Substitutions in a nanobody against protein-L-isoaspartate O-methyltransferase

The target was protein-L-isoaspartate O-methyltransferase from Candidatus Venteria ishoeyi.

Target sequence: MDIEQARFNMIEQQIRPWEVLEPTVLEAMSSIPREVFVPENFKQLAFSDTQIPLGHDEVMLEPRIIGRLLQALNISQNDDILEIGTGSAWLTALLAKLGHHVWSIDREISFTRQAESKLNQLCIENVTLETADIFDNYQSQTQYDVIVVTGSIPLSTSLFQELLKINGRLFVVTGSTPLMEAQCITRTSAETWTTENLFETHIPMLKGAPEPEAFVF

Starting nanobody, numbered sequentially along the chain: QVQLQESGGGLVQAGGSLRLSCAASGRIDSIENIGWFRKAPGKEREFVAAINWSDGRLYYADSVKGRFAFSRDNAKNTVYLQMNSLKPEDTAVYYCVAKVVTRLGRRRTEIEYYWGQGTQVTVSS

Predicted starting complex, target first:
């Protein structure tokens, strides 16, 4: 199967049937070549409905999950975006195409280095990459319109919610095996957040995430 | 809407005691948690103590366990924080905070935080 047919089949047979219908999302996923971001030894899986190993116990998420999160976040060209967990950078590139600017953070320097190379190859310039641990004294000087967390966390944390601008949206998967829920959290005022449960899924835990706490206020 | 009125702050010497009060009014049947946070100059706001409104379970930050005691008067919709063995490190503005949780639909939940005006606690050495 040639690459363009495989890409077409990914869109029409995996993504669209899973209720991803927004034209700008579908166009972005068609135009940013997923195969560029897949590790060499897994290139044959580029368009498969599967998680692709990246090393360091990290994965590249299924295309259908990426489609759903992009649609739920309702990204506009004016949105400033924080991505926590750069990984392969395919989602990073998609966020950059849809939004204004992407700050993308990963604790693994090999991921941020490879991301820089791939984004340069595609002439994607509106991305700032940082090698850092979001849970180790990370201090942002700004707030974001969109936050995406690409690994699961045991329980929702105010760390990410406080970084949202008013009307900002956060995608995060919370819980632990076997019960994880993808959620979209919207900050509707300075002290008000709305959580919507989107779907059940299973993705690797974000490294460095705090252990489940007995109490969250 | 929930309104919170704190009282009981003041100046005290190290080793002394103070009792903070927080009276809640308005839509109090929607409260999930009520409790205390504190903010010292140059530091981030930190959790102190809370009660889960429905089951009465109490929670304390490690820094105050054994020294602070949380209690509740349901007839007055008031919570209290008894602060004993106070240290200079306890100096802060203490805020009463209510977390209100509202179910908006089958898959949607809203969380809103209501804050009091704060009461100053100063512990001299």
């Amino acid at each position: 199967m040639d690459i363009e047919q495989a890409r077409f089949n990914m869109i029409e047979q995996q993504i669209r049937p899973w209720e991803v219908l927004e034209p700008t999302v579908l166009e972005a996923m068609s135009s940013i070549p997923r195969e560029v971001f897949v590790p060499e030894n897994f290139k044959q899986l580029a368009f498969s409905d599967t998680q692709i190993p990246l090393g360091h116990d990290e994965v590249m998420l299924e295309p259908r999950i990426i489609g759903r999160l992009l649609q739920a976040l309702n990204i506009s060209q004016n949105d400033d975006i924080l991505e926590i967990g750069t990984g392969s950078a395919w989602l990073t590139a998609l966020l950059a195409k849809l939004g204004h600017h992407v700050w993308s953070i990963d604790r693994e320097i090999s991921f941020t280095r490879q991301a820089e190379s791939k984004l340069n190859q595609l002439c994607i310039e509106n991305v700032t990459l940082e090698t850092a641990d979001i849970f180790d004294n990370y201090q942002s000087q700004t707030q974001y319109d969109v936050i995406v967390v690409t690994g699961s966390i045991p329980l929702s944390t105010s760390l990410f919610q406080e970084l949202l601008k008013i009307n900002g949206r956060l995608f995060v998967v919370t819980g632990s095996t076997p019960l994880m829920e993808a959620q979209c959290i919207t900050r509707t005022s300075a002290e008000t957040w709305t959580t919507e449960n989107l779907f059940e899924t299973h993705i690797p835990m974000l490294k460095g995430a705090p252990e489940p706490e007995a109490f969250v206020f | 809407q929930v309104q919170l009125q704190e009282s009981g702050g003041g100046l005290v010497q190290a080793g002394g005691s103070l009792r903070l009060s927080c009276a809640a009014s308005g839509r109090i049947d929607s409260i999930e948690n009520i409790g205390w946070f504190r903010k010292a100059p140059g530091k981030e706001r930190e959790f102190v103590a809370a009660i889960n409104w429905s089951d009465g379970r109490l929670y304390y930050a490690d820094s105050v366990k054994g020294r602070f005691a949380f209690s509740r008067d349901n007839a007055k919709n008031t919570v209290y924080l008894q602060m004993n063995s106070l240290k200079p490190e306890d100096t802060a503005v203490y805020y009463c905070v209510a977390k209100v949780v509202t179910r908006l639909g089958r898959r949607r939940t809203e969380i809103e935080y209501y804050w009091g005006q704060g009461t100053q606690v100063t512990v001299s050495s």

All structures and binding outcomes here were computed, and none was tested by experiment.

Variant 1. G35D+R107Y+I111L was predicted to be neutral against the starting design, which remained the baseline. In the binder's CDR3, Tyr107 and Leu111 preserved backbone hydrogen bonds to target Asn197 and Trp193, and the leucine added side-chain contact with Trp193. The nanobody moved, however: CDR1 Asp35 grazed target Leu155 and Thr157, and binder Asn33, Phe37 and Phe47 left target Phe217. Gains and losses may have cancelled.

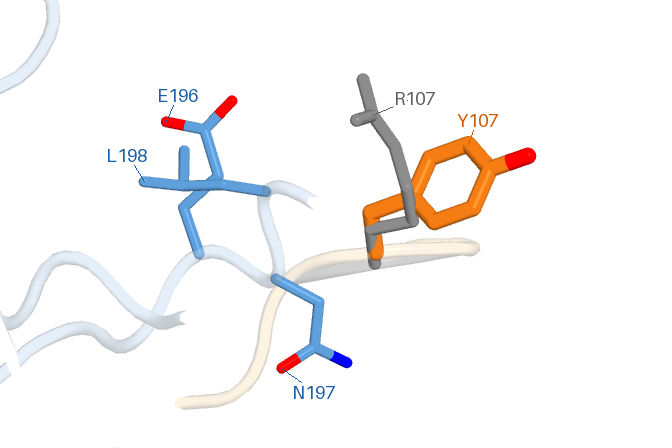
R107Y near target Glu196, Asn197 and Leu198, with the old side chain gray, the new one orange and target residues blue. In every panel, a dashed line is a polar contact in that particular model; the text counts only contacts that most of the models share.

Variant 2. N33T+R108L+I111F was predicted to be strongly deleterious and was dropped. In the baseline, binder Asn33 lay against target Phe215 and Phe217, Arg108 against target Glu196, and Ile111 bonded to the target's Trp193 backbone. The variant could not be placed reliably, and no one substitution could be blamed.

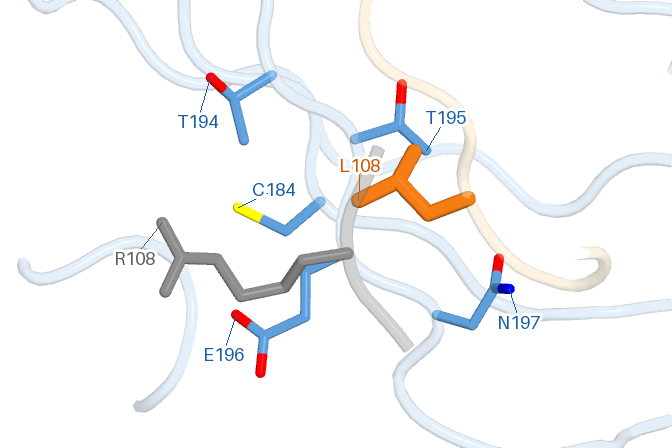
R108L overlaid on the baseline pose, near target Cys184 and Thr194 through Asn197.

Variant 3. N33Y alone sharply lowered predicted affinity and was discarded. No dependable complex emerged. An aromatic ring might seem a natural partner for the target's Phe215 and Phe217, but the space Asn33 occupied beside them may not accommodate a broad, rigid side chain.

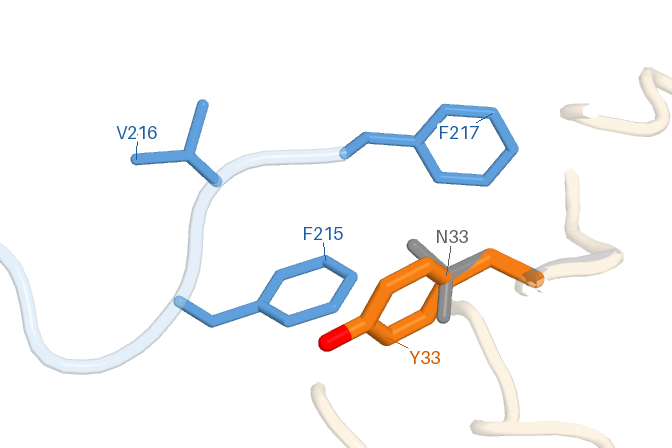
N33Y overlaid on the baseline pose, near target Phe215, Val216 and Phe217.

Variant 4. With A50W+T109W+Y113K, predicted binding was unchanged, and the baseline stayed. Trp50 in CDR2 touched both target phenylalanines, as alanine had. Trp109 kept the backbone bond to target Thr195 and added contact with it and Asn197. Lys113 still bonded to the target's Glu191 backbone and lay along Trp193 and Phe217, trading a hydrogen bond to Phe217 for a salt bridge with target Glu162. Binder Asn33 and Phe47 lost Phe217, perhaps offsetting those additions.

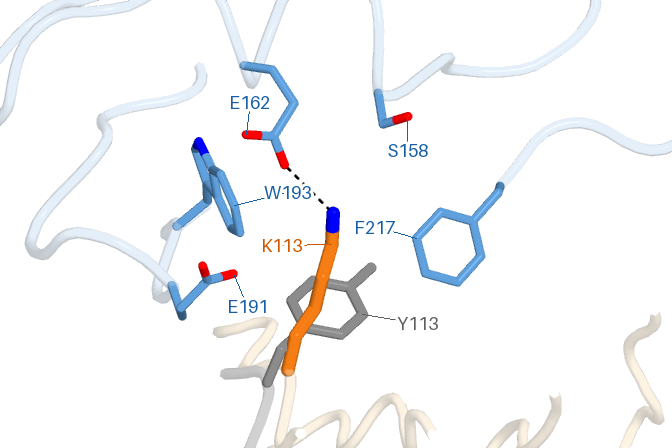
Y113K with target Ser158, Glu162, Glu191, Trp193 and Phe217.

Variant 5. E110M+Y113G was predicted to be neutral and was not kept. The nanobody nevertheless docked differently. Glu110 had rested on target Thr192, whereas Met110 met target Thr112, Arg113, Glu116 and Leu129, and Gly113 merely brushed target Thr131. Removing the tyrosine's contacts with target Trp193 and Phe217 may have released the original arrangement.

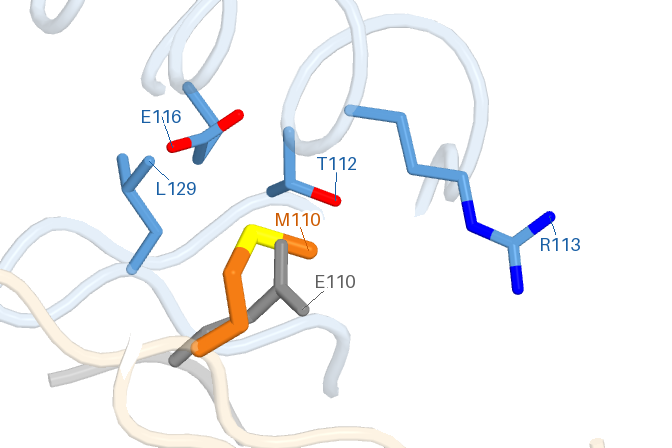
E110M near target Thr112, Arg113, Glu116 and Leu129, with the old binder overlaid on the new pose.

Variant 6. R107N was predicted to stabilize the complex and became the baseline. Binder Asn107 made the same backbone hydrogen bond to target Asn197 as arginine had, so that contact did not explain the gain. A short, neutral side chain may simply have been easier to accommodate along the target's strand.

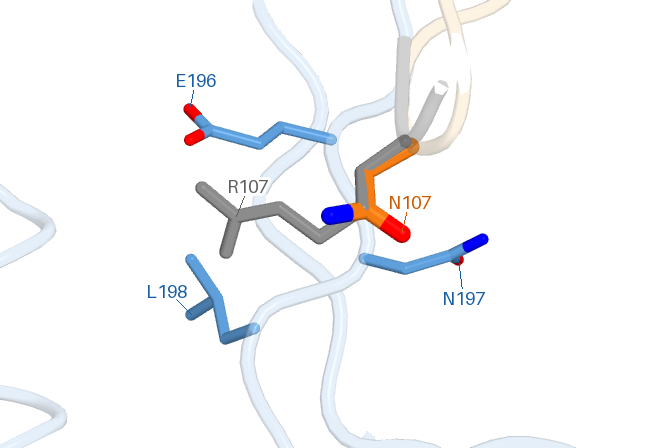
R107N beside target Glu196, Asn197 and Leu198.

Variant 7. Predicted affinity was higher with I111T+E112K, and both substitutions were carried forward. Thr111 retained the backbone bond to target Trp193. Lys112 stayed against target Thr192 but lacked the glutamate's hydrogen bond to it. Threonine suits extended strands, and reversing the charge near target Glu191 could have eased repulsion, but neither substitution was tested alone.

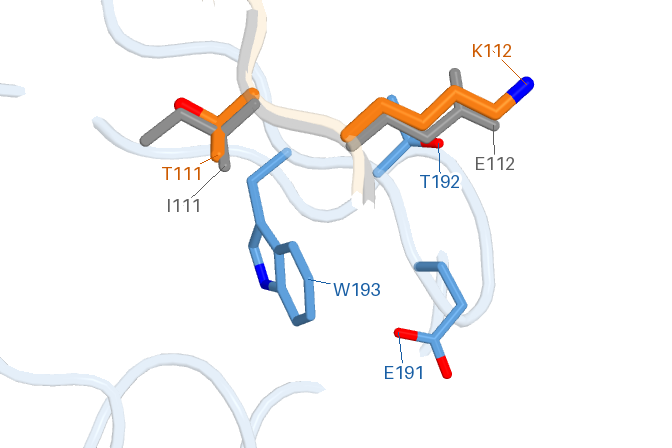
I111T and E112K beside target Glu191, Thr192 and Trp193.

Variant 8. Y59V+K99Y+Y113P was predicted to bind far worse and was rejected. The binder slid: position 59 in CDR2 went from target Phe215 to Leu155, and position 99 in CDR3 lost target Phe217. Pro113 touched target Glu191 without the former backbone bond, and gave up Trp193 and Phe217. Binder Asn33 left Phe215, while Phe37 and Phe47 left Phe217. Proline cannot donate a backbone hydrogen bond, making it one plausible cause.

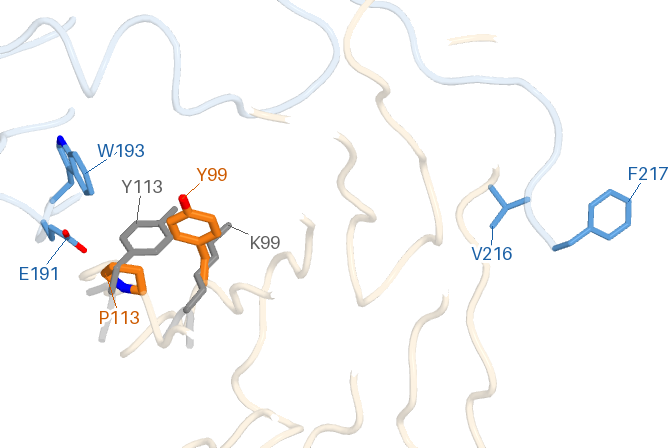
Y113P and K99Y with target Glu191, Trp193, Val216 and Phe217.

Variant 9. I34T+Y59F+A98G left predicted binding unchanged and was not retained. Phe59 met target Phe215 just as tyrosine had, suggesting that the hydroxyl mattered little. Binder positions 34 and 98 had only skimmed target Phe217; Thr34 still did, while Gly98 made no lasting contact.

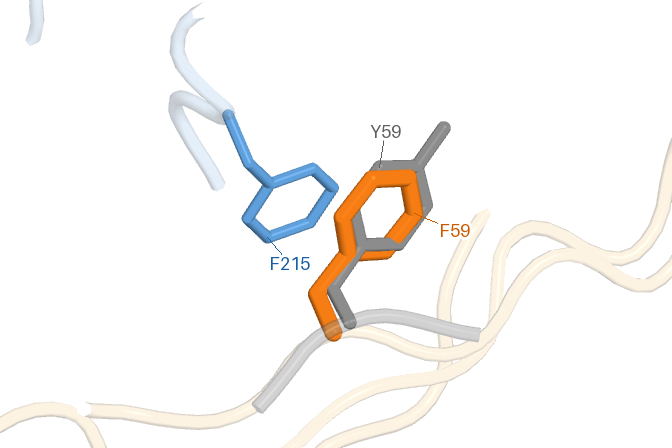
Y59F beside target Phe215.

Variant 10. A50R+T109P+Y113W was predicted to destabilize the complex severely and was set aside. No reliable arrangement was found. Arginine put a charge where binder Ala50 had met the target's phenylalanines, proline threatened the backbone pairing with target Thr195, and tryptophan added bulk beside target Trp193 and Phe217. Any of these could have contributed.

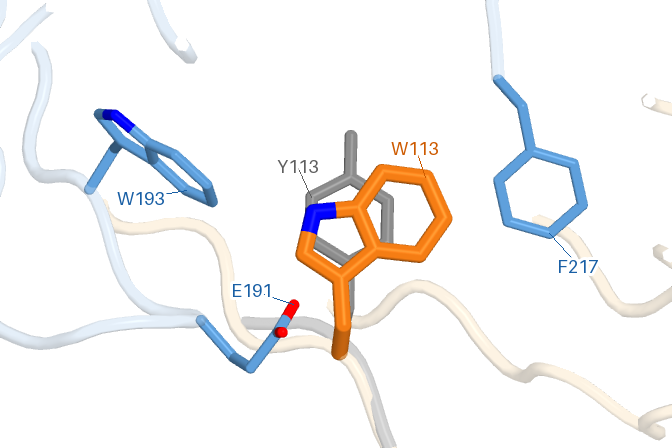
Y113W overlaid on the baseline pose, near target Glu191, Trp193 and Phe217.

Variant 11. L58I was predicted to be neutral, so Leu58 stayed. Neither side chain at this CDR2 position engaged the target consistently, which probably explained why the exchange mattered so little.

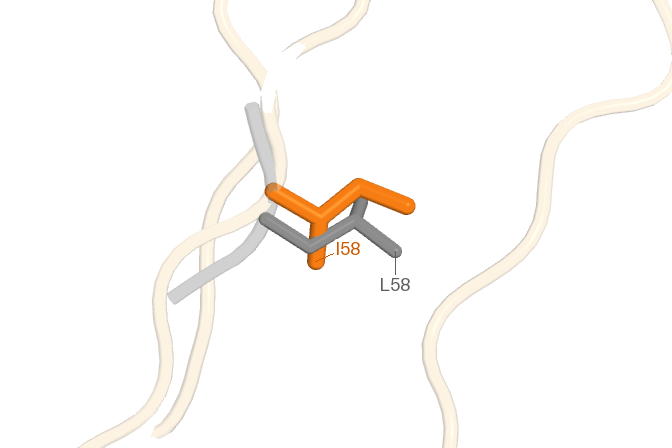
L58I, with no target residue close enough to be drawn.

Variant 12. For I34L+K112H, predicted affinity was about the same, and the baseline was kept. Leu34 remained marginal to target Phe217. His112 hydrogen-bonded to target Thr192, where lysine had only leaned against it. As with the earlier glutamate, a hydrogen bond here brought no evident advantage.

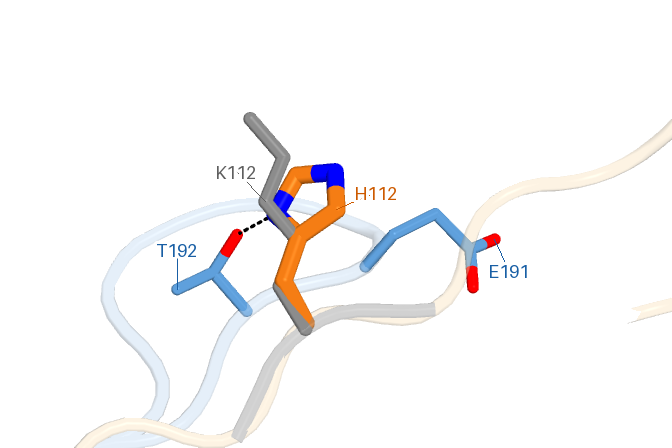
K112H beside target Glu191 and Thr192.

Variant 13. Y59R+N107Q was predicted to be neutral and was not adopted. Arg59 kept contact with target Phe215, bonded to its backbone and formed a salt bridge with target Glu213. Gln107 added a further hydrogen bond to target Asn197. Binder Arg45, Asn52 and Arg57 engaged target Glu191, Phe215 and Ala214, respectively, while binder Phe47 lost Phe215 and Tyr113 lost its bond to Phe217. The new polar contacts may have barely repaid the cost of displacing water.

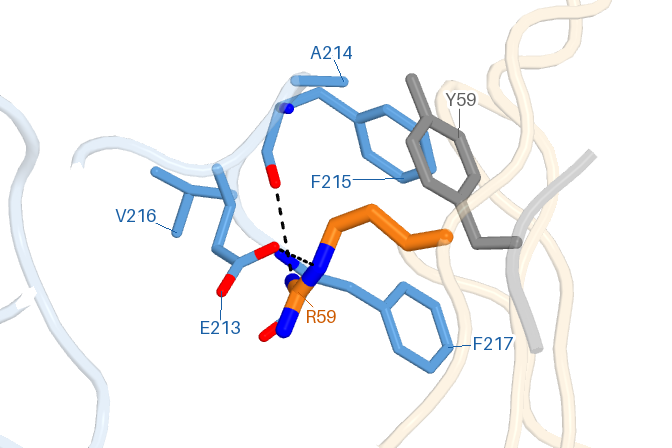
Y59R with target Glu213 through Phe217.

Variant 14. Predicted binding was greatly reduced by Y59Q+V97T+T109P, which was discarded. The complex could not be modelled with confidence. Binder Tyr59 and Val97 had covered target Phe215 and Phe217, and both replacements were polar. Proline again removed the backbone NH at position 109, opposite target Thr195. Tryptophan had been tolerated there, so backbone chemistry seemed the likelier constraint, although proline was never tried alone.

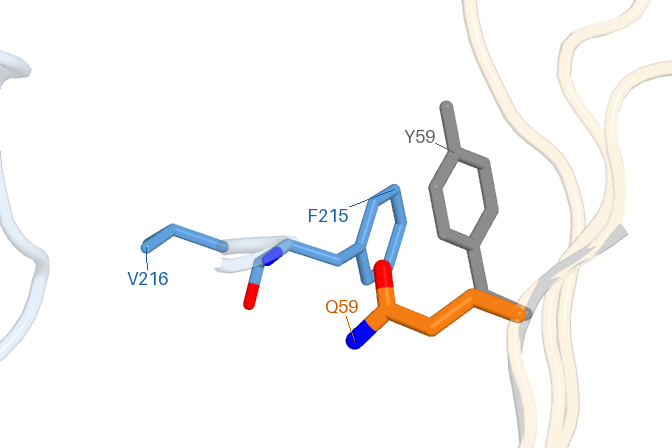
Y59Q overlaid on the baseline pose, near target Phe215 and Val216.

Variant 15. N33R+I34L was predicted to bind about as well as the baseline, which remained in place. Arg33 touched both target phenylalanines and added a hydrogen bond to the target's Val216 backbone, while binder Tyr113 lost its bond to Phe217. Leu34 stayed peripheral. Size alone therefore seemed not to explain N33Y: arginine's flexible chain could perhaps bend where a ring could not.

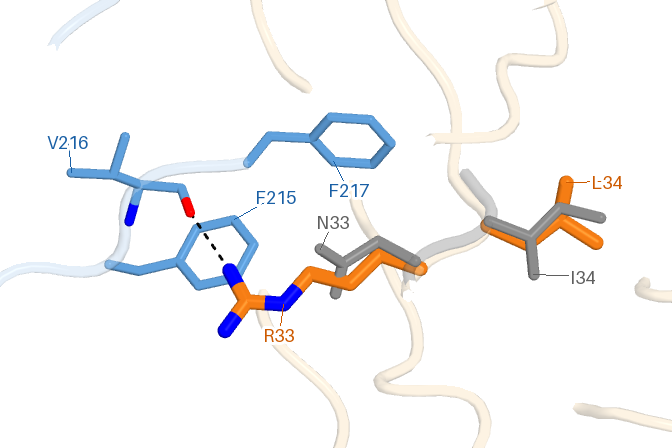
N33R and I34L beside target Phe215, Val216 and Phe217.

Variant 16. Y59L+G105S+R108I was predicted to be beneficial and became the baseline. Leu59 contacted target Glu213 as well as Phe215, Ile108 took over arginine's contact with target Glu196, and Ser105, like glycine, stayed clear of the target. The surrounding binder residues 45, 47, 52, 57 and 113 gained and lost the same contacts as in neutral variant 13, so that rearrangement alone seemed insufficient. Leucine's fit against Phe215 or isoleucine's preference for strands might have helped, but their effects were not separated.

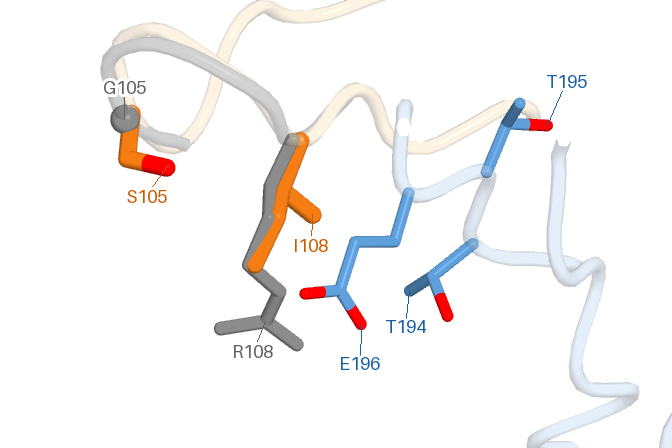
R108I and G105S, with target Thr194, Thr195 and Glu196.

Variant 17. I108T left predicted affinity unchanged and was not kept. Thr108 only grazed target Thr194, Thr195 and Glu196, suggesting that isoleucine's closer contact with Glu196 was dispensable. Both residues are beta-branched, which may have mattered more than hydrophobicity.

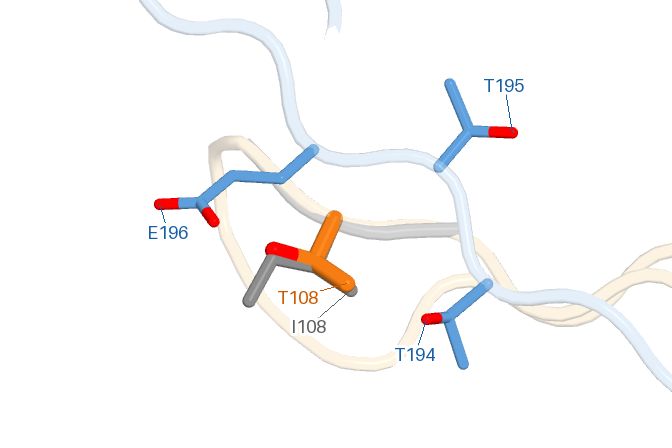
I108T beside target Thr194, Thr195 and Glu196.

The best design was variant 16, carrying Y59L+G105S+R107N+R108I+I111T+E112K. It was predicted to bind far better than the starting nanobody, with a confidently modelled interface.

Final sequence: QVQLQESGGGLVQAGGSLRLSCAASGRIDSIENIGWFRKAPGKEREFVAAINWSDGRLLYADSVKGRFAFSRDNAKNTVYLQMNSLKPEDTAVYYCVAKVVTRLSRNITETKYYWGQGTQVTVSS

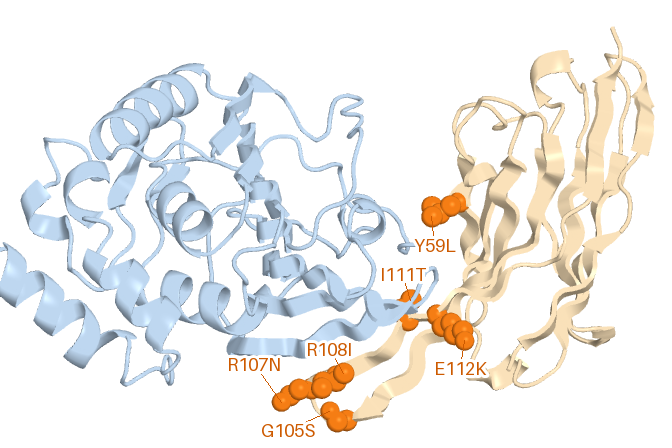
The final complex, with the target pale blue, the binder pale orange and side chains that differ from the start as orange spheres.

The predictions favored a binder that held two features of this target. The first was the stretch from Glu191 to Asn197, mostly strand, paired through the backbones of binder residues 107, 109, 111 and 113. Short polar residues suited 107 and 111, beta-branched ones suited 108, and lysine or histidine suited 112, though only Asn107 was isolated as a gain. Position 113 also covered target Trp193 and Phe217, with tyrosine or lysine. Nearby, framework Arg45 formed salt bridges with target Glu162 and Glu191, and Trp115 hydrogen-bonded to Glu191.

The second was the target's aromatic C-terminal tail. Phe217 was enclosed by binder Asn33, Phe37, Phe47, Ala50, Val97, Lys99 and Tyr113, while Phe215 met Asn33, Ala50, Asn52, Arg57 and Leu59. The predictions favored keeping this lining largely nonpolar, with asparagine or arginine at 33 and leucine, an aromatic ring or arginine at 59. They argued against tyrosine at 33 and, on evidence from combined substitutions, against proline at 109 or 113. Extra hydrogen bonds and salt bridges did not by themselves signal better predicted binding.